The target is a bacterial protein of the SMI1/KNR4 family, from Pseudomonadota. The site is a mostly helical surface, where leucines and valines lie among charged side chains, and the binder set against it is a nanobody of 118 residues.

Target sequence: MATEDILVGVDLALKNGCQIDLAGEKSLDLIKKAEITLELKFPPSYKEFLHVFGCGDIAGHEFYGITGSDFTNSGIPDAVWITVRERIDSNLPRQFLIIGEQGNGAYYVLNCECEGAECPVILWWPGLSQADQIKDAEILAQDFGSFFVELIKSSL

Starting nanobody: ELQLVESGGGLVQAGGSLTVSCAASGFTDDGNLTHWSRQAPGKERELVATIYSGGRISYADTVKGRFTISRDNAKNTLYLQMNSLKPEDTAMYYCARLSSDLGYKLYWGQGTQVTVSG

Co-folded model of the target and the binder:
Amino acid sequence: MATEDILVGVDLALKNGCQIDLAGEKSLDLIKKAEITLELKFPPSYKEFLHVFGCGDIAGHEFYGITGSDFTNSGIPDAVWITVRERIDSNLPRQFLIIGEQGNGAYYVLNCECEGAECPVILWWPGLSQADQIKDAEILAQDFGSFFVELIKSSL
Amino acid sequence: ELQLVESGGGLVQAGGSLTVSCAASGFTDDGNLTHWSRQAPGKERELVATIYSGGRISYADTVKGRFTISRDNAKNTLYLQMNSLKPEDTAMYYCARLSSDLGYKLYWGQGTQVTVSG
Repeated sequence: MATEDILVGVDLALKNGCQIDLAGEKSLDLIKKAEITLELKFPPSYKEFLHVFGCGDIAGHEFYGITGSDFTNSGIPDAVWITVRERIDSNLPRQFLIIGEQGNGAYYVLNCECEGAECPVILWWPGLSQADQIKDAEILAQDFGSFFVELIKSSL
Repeated sequence: ELQLVESGGGLVQAGGSLTVSCAASGFTDDGNLTHWSRQAPGKERELVATIYSGGRISYADTVKGRFTISRDNAKNTLYLQMNSLKPEDTAMYYCARLSSDLGYKLYWGQGTQVTVSG
């Protein structure tokens, strides 16, 4: 199950003595506010990550999420803030939710066309046209839970 | 052979209490992640309570303040004490334990039914 993978990912990091710097629990009401703000339904595994951990660094990887209740007067690693910003600045498709960055100019995004079901994690390049990105689309994981575990495993 | 066996489920009146247990055998280390989930008819499985490696505990909002997860390493048993039960808590309750021997995979029991009547 994709939602249980965030438990496994954090436990793997803990068991291997990795640095963990997480913001902490976020209420379901705050998560709902984030969904309303983006006009998206978040997949269950990402909601569980937000609810339990919020956002932060695990094993050297930064996962964007919810930092506080003010999504407009905010910054990285606030996923809501950066998603809204990139919709304006880079024409980010409305169904995409930014959850991190690869460090080379690409964002990790959730493709939230699944209306609250699990949805894939892909790379999105702000500088490419939609046509070029469709041609070069790369699915990194079938859901956030799998992405979370695999990214953490890659630094062990 | 890895095995998880839940027990202690049953019928209880709303407002009552119940403890479910999960006996583990065959696991080679203690202190790995242990967990309770539940699934009500027609719904997706829901995370309920977790003990992580090192002892950190988390609860679903729907059970915070009412449920307590614990474990007894000497008996190799995981517990979920459920207080102030509501009809909405009616579900099959499943325990899980992380096995590091087989690639960090959660192993699940068969479940125990908890039914809360109003």

The structures are computed rather than measured, so every effect on binding is a prediction. Numbering runs sequentially along each chain and follows no antibody scheme.

At the start, the nanobody's Leu33, His35 and Tyr52 gather around target Leu7, and its Ser53 hydrogen-bonds to target Asp11. From CDR3, Leu98, Tyr104 and Leu106 together cover target Glu4, Val8, Asp11 and Leu12. Each mutant is made from the best design so far, the reference, and is compared with it.

Let's talk about Leu33→Asn. It is predicted to hurt binding badly. In the reference, this CDR1 leucine lies against target Leu7 and Asp11, while the mutant cannot be placed reliably on the target. Asparagine is similar in size but polar, so it probably makes a poor partner for the target's leucine.

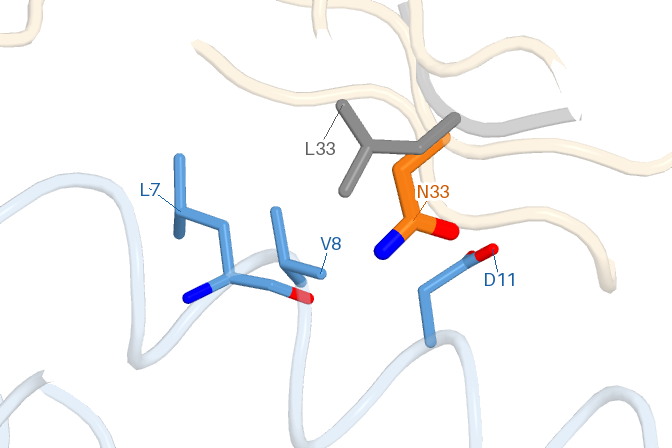
Leu33→Asn laid onto the reference pose, with the old side chain in gray, the new one in orange, and target Leu7, Val8 and Asp11 in blue. Dashes in these pictures mark polar contacts in a single prediction; the text follows the consensus of the predictions, so the two can differ.

Asp29→Trp greatly weakens predicted binding. This CDR1 aspartate has no lasting contact with the target, yet with tryptophan there the binding mode becomes uncertain. The contacts don't explain the loss, though a bulky ring could disturb the loop that carries Leu33.

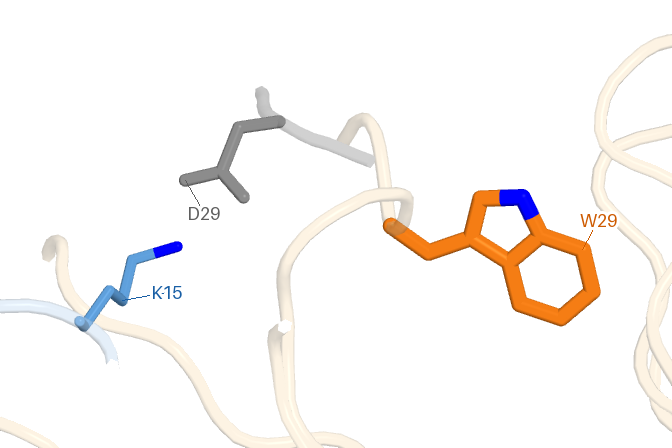
Asp29→Trp superposed on the reference pose, with target Lys15.

Under Leu33→Tyr, the interface is expected to become much weaker. The leucine's packing against target Leu7 and Asp11 is given up, and no dependable arrangement replaces it. Tyrosine offers plenty of nonpolar surface, which suggests that shape matters here as well as polarity.

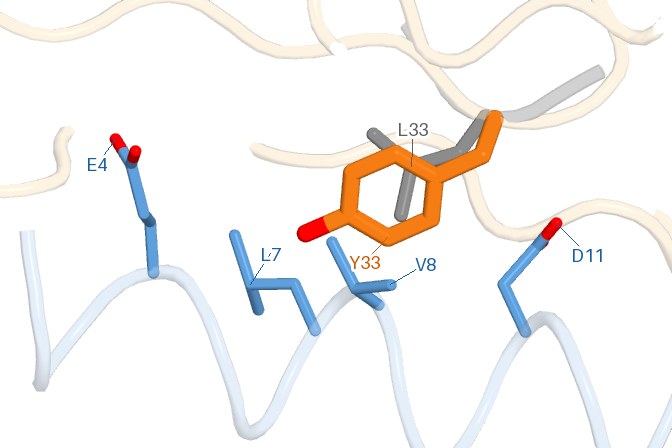
Leu33→Tyr overlaid on the reference pose beside target Glu4, Leu7, Val8 and Asp11.

As far as modelled binding goes, Tyr59→Arg is detrimental. The tyrosine, in CDR2, does not consistently touch the target, but the mutant has no well-defined position on it. There is no lost contact to blame, so the cost of trading the ring for a flexible, charged chain may be indirect.

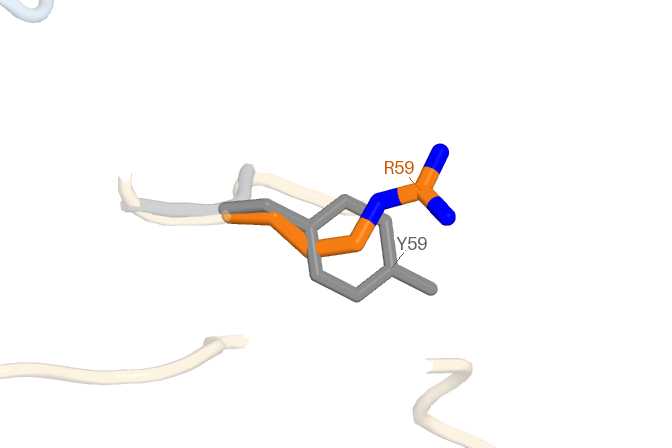
Tyr59→Arg laid onto the reference pose, with no target residue near enough to draw.

Let's talk about Leu33→Lys. It is computed to hurt binding severely. Because Leu33 touches target Asp11 as well as Leu7, a lysine could in principle form a salt bridge, but no convincing complex emerges. Taken with asparagine and tyrosine, this points to a need for a compact, nonpolar side chain, even beside an acid.

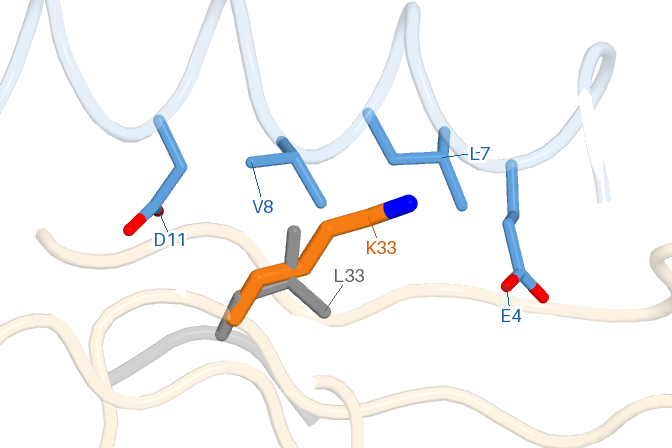
Leu33→Lys superposed on the reference pose, with target Glu4, Leu7, Val8 and Asp11.

Tyr52→Asp sharply weakens predicted binding. This CDR2 tyrosine spreads across target Leu7, Val10, Asp11 and Leu14, along one face of a helix, and without it the nanobody finds no settled position. Aspartate is probably too short to cover that patch, and it would bring a negative charge toward target Asp11.

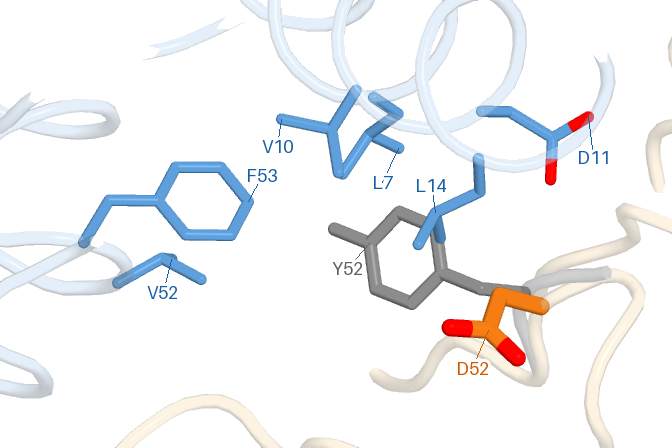
Tyr52→Asp overlaid on the reference pose, with target Leu7, Val10, Asp11, Leu14, Val52 and Phe53.

Under Thr50→Asp, the modelled interface becomes far weaker. Thr50, in CDR2, only grazes target Leu7, and the mutant's placement is unreliable. Even a marginal contact can be a costly place for a charge, since a carboxylate beside that leucine would probably shed water with little in return.

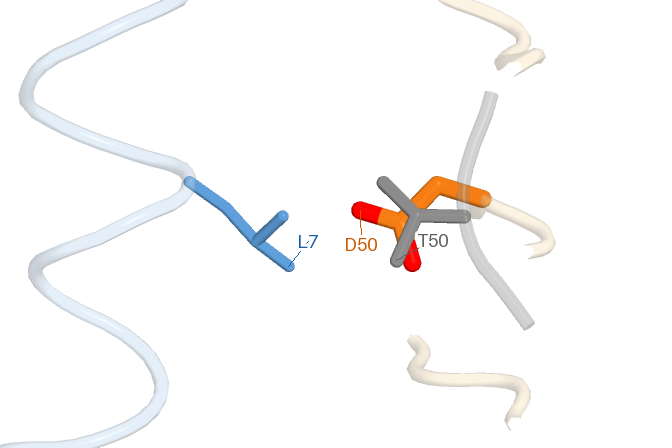
Thr50→Asp beside target Leu7.

As far as binding the target goes, Tyr52→Arg is predicted to be highly detrimental. The ring's contacts with target Leu7, Val10, Asp11 and Leu14 give way to an ill-defined complex. Arginine has length and a charge complementary to Asp11, but apparently neither replaces an aromatic face on this largely nonpolar patch. The starting design is still the reference.

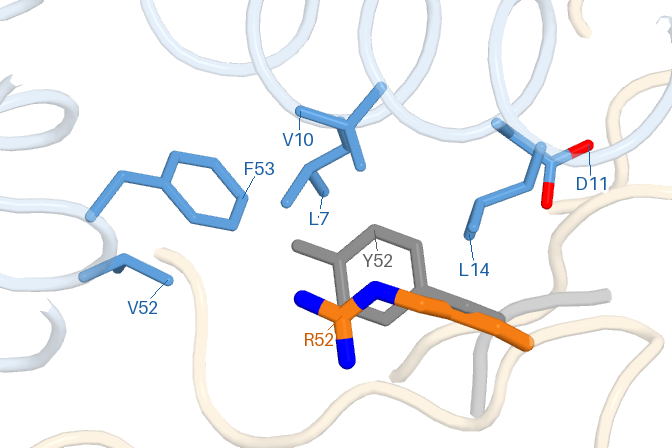
Tyr52→Arg laid onto the reference pose, with target Leu7, Val10, Asp11, Leu14, Val52 and Phe53.

Let's talk about Leu106→Phe. It is predicted to help binding greatly, and this mutant becomes the reference. The CDR3 leucine touched target Glu4 and Val8, whereas the phenylalanine rests on Glu4 alone. Elsewhere, the nanobody's Leu33 reaches target Val8 and its Arg56 meets target Leu14, while its Asn32 loses a hydrogen bond to target Lys15 and its Tyr104 leaves target Leu12. The ring's own contacts don't account for the gain, but its bulk may seat the nanobody a little differently along the helix.

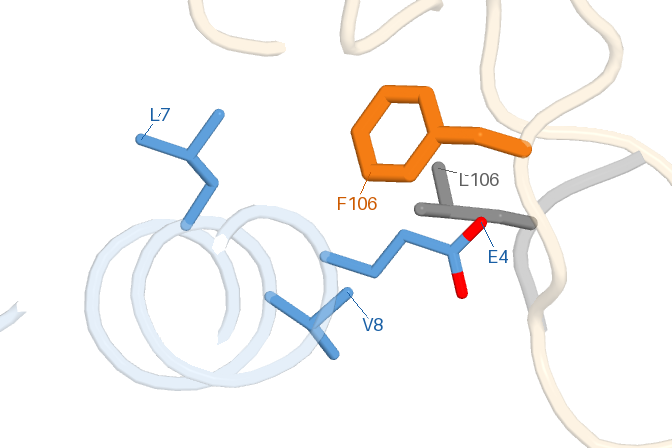
Leu106→Phe with target Glu4, Leu7 and Val8.

Tyr52→Leu weakens computed binding by a wide margin. Where tyrosine spanned target Leu7, Val10, Asp11 and Leu14, leucine yields no trustworthy complex. This change adds no charge, so hydrophobicity alone seems insufficient, and the reach and flatness of the ring probably matter.

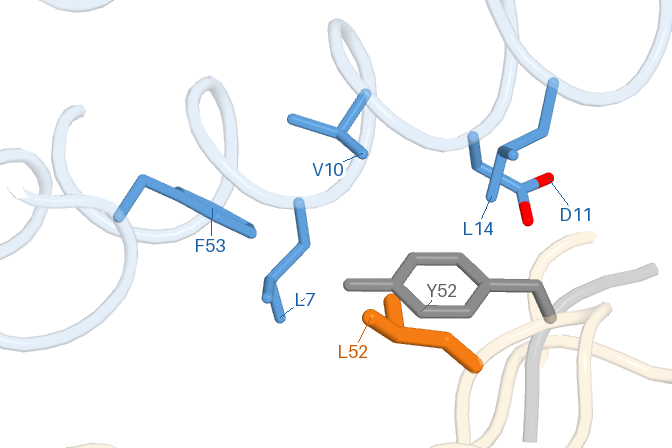
Tyr52→Leu with target Leu7, Val10, Asp11, Leu14 and Phe53.

Under Ser53→Asp, the interface is expected to become much weaker. This CDR2 serine hydrogen-bonds to target Asp11 through both backbone and side chain, and leans on target Lys15. Aspartate keeps the backbone bond and the Lys15 contact, even adding a salt bridge there, but it replaces the hydroxyl's bond with a negative charge close to Asp11. The lost bond and the repulsion appear to outweigh the new ion pair.

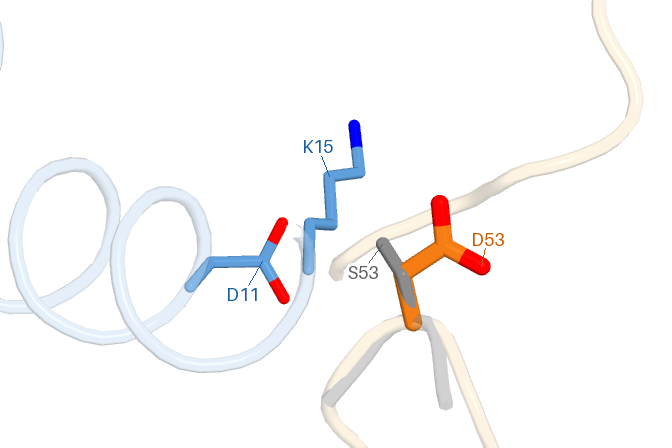
Ser53→Asp with target Asp11 and Lys15.

As far as predicted binding goes, Phe106→Lys is roughly neutral. Like the ring, the lysine lies along target Glu4, and it adds a salt bridge to that residue and a hydrogen bond to the backbone of target Met1. The nanobody's His35 also gains a hydrogen bond to Glu4, while its Tyr104 touches target Val8 and bonds to target Asp11. These gains may only repay the loss of the ring and the cost of desolvating a charge. The reference keeps Phe106.

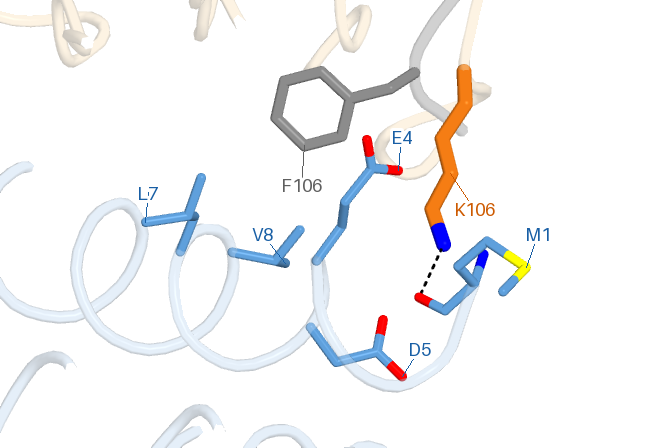
Phe106→Lys with target Met1, Glu4, Asp5, Leu7 and Val8.

Let's talk about Leu98→Val. It is predicted to help binding, and it joins Phe106 in the new reference. Leu98, in CDR3, touched target Val8, while the shorter valine makes no persistent contact at all. The gain seems to come through the nanobody's Tyr104, which now lies against target Val8 and Leu12 and hydrogen-bonds to target Asp11. A smaller neighbour may give that tyrosine room to settle onto the helix.

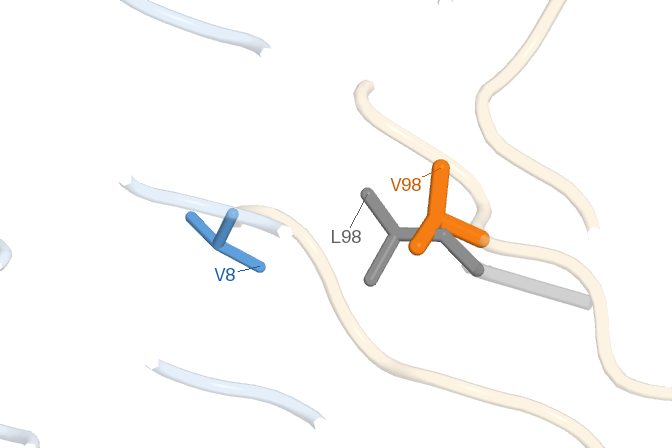
Leu98→Val beside target Val8.

Phe106→Leu greatly weakens modelled binding. In the current reference, the phenylalanine covers both target Glu4 and Val8. The restored leucine reaches only Glu4, and the nanobody's framework Trp108 loses its hydrogen bond to that glutamate. Phenylalanine is therefore favored over leucine with either residue at position 98. Since lysine held level with it earlier, reach may count for more than aromaticity.

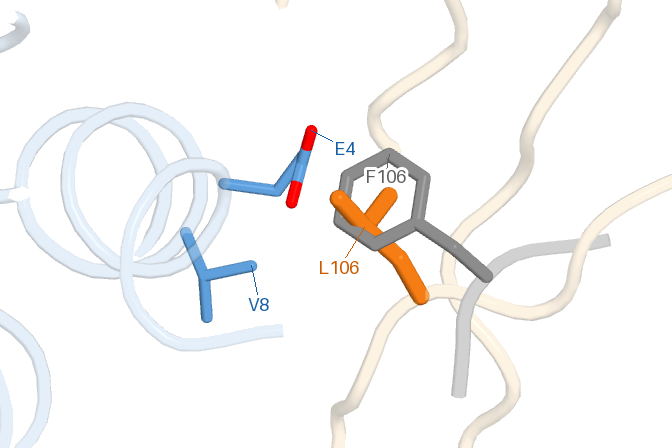
Phe106→Leu with target Glu4 and Val8.

Under Tyr52→Glu, the predicted interface becomes far weaker. The tyrosine's packing on target Leu7, Val10, Asp11 and Leu14 disappears, and the nanobody docks differently, with Glu52 hydrogen-bonded to target Trp125 and close to the like charge of target Glu138. As with aspartate, arginine and leucine, the likeliest reading is that the original arrangement depends on the ring.

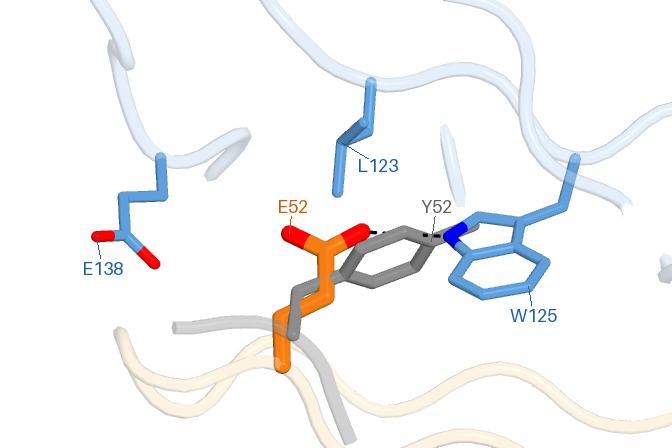
Tyr52→Glu with the reference nanobody laid onto the new pose, showing target Leu123, Trp125 and Glu138.

As far as binding the target goes, Ser53→Tyr is computed to be strongly detrimental. The serine bonded to target Asp11 and touched target Lys15, whereas the mutant has no clear binding mode. Tyrosine also carries a hydroxyl, but probably holds it too far from the backbone to make the same bond.

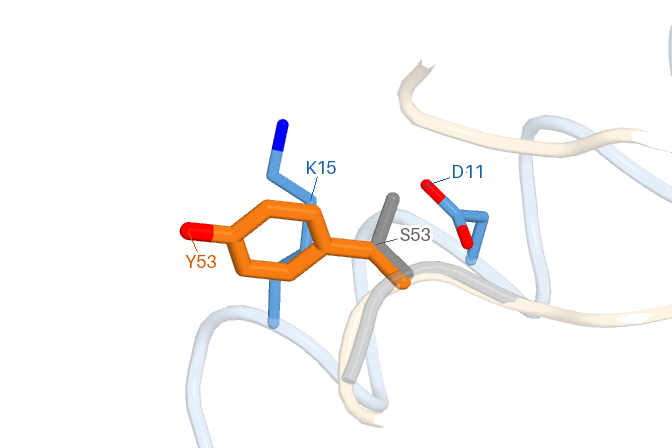
Ser53→Tyr superposed on the reference pose, with target Asp11 and Lys15.

The best design overall is Leu98→Val/Leu106→Phe. It is predicted to bind far better than the starting nanobody, and its interface is modelled with confidence.

Final sequence: ELQLVESGGGLVQAGGSLTVSCAASGFTDDGNLTHWSRQAPGKERELVATIYSGGRISYADTVKGRFTISRDNAKNTLYLQMNSLKPEDTAMYYCARVSSDLGYKFYWGQGTQVTVSG

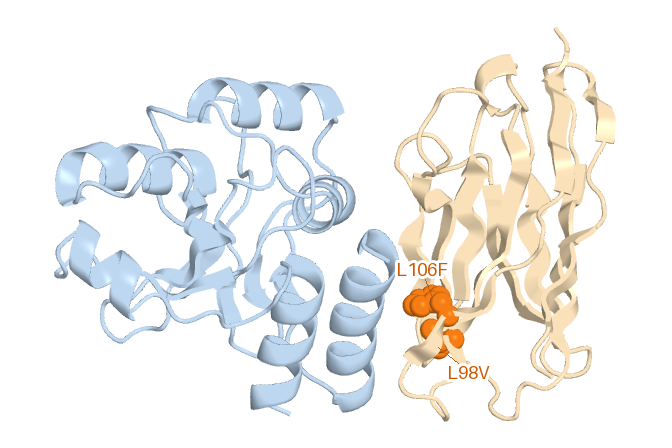
The final complex, with the target in pale blue, the nanobody in pale orange, and the side chains of Leu98→Val/Leu106→Phe as orange spheres.

The predictions favor a binder that covers the target's nonpolar stripe of Leu7, Val8, Val10, Leu12 and Leu14 while offering uncharged hydrogen-bond partners to its Asp11. On the nanobody, that means a compact hydrophobic leucine at 33, a broad tyrosine ring at 52 and a small serine at 53. In CDR3 they favor phenylalanine at 106 against target Glu4 and Val8, with lysine comparable in the one background tried. They also favor valine at 98, alongside a Tyr104 that packs on the helix and bonds to target Asp11 and Lys15. The framework contributes too, with Leu47 on target Leu7 and Val52, and Trp108 bonded to target Glu4.

The same predictions argue against charge at nanobody positions 33, 50, 52 and 53, even where an opposite charge lies nearby. They also disfavor asparagine at 33, a bulky ring at 33 or 53, and leucine at 52 or 106. Positions without direct contacts need care as well, since Asp29→Trp and Tyr59→Arg both lower predicted binding.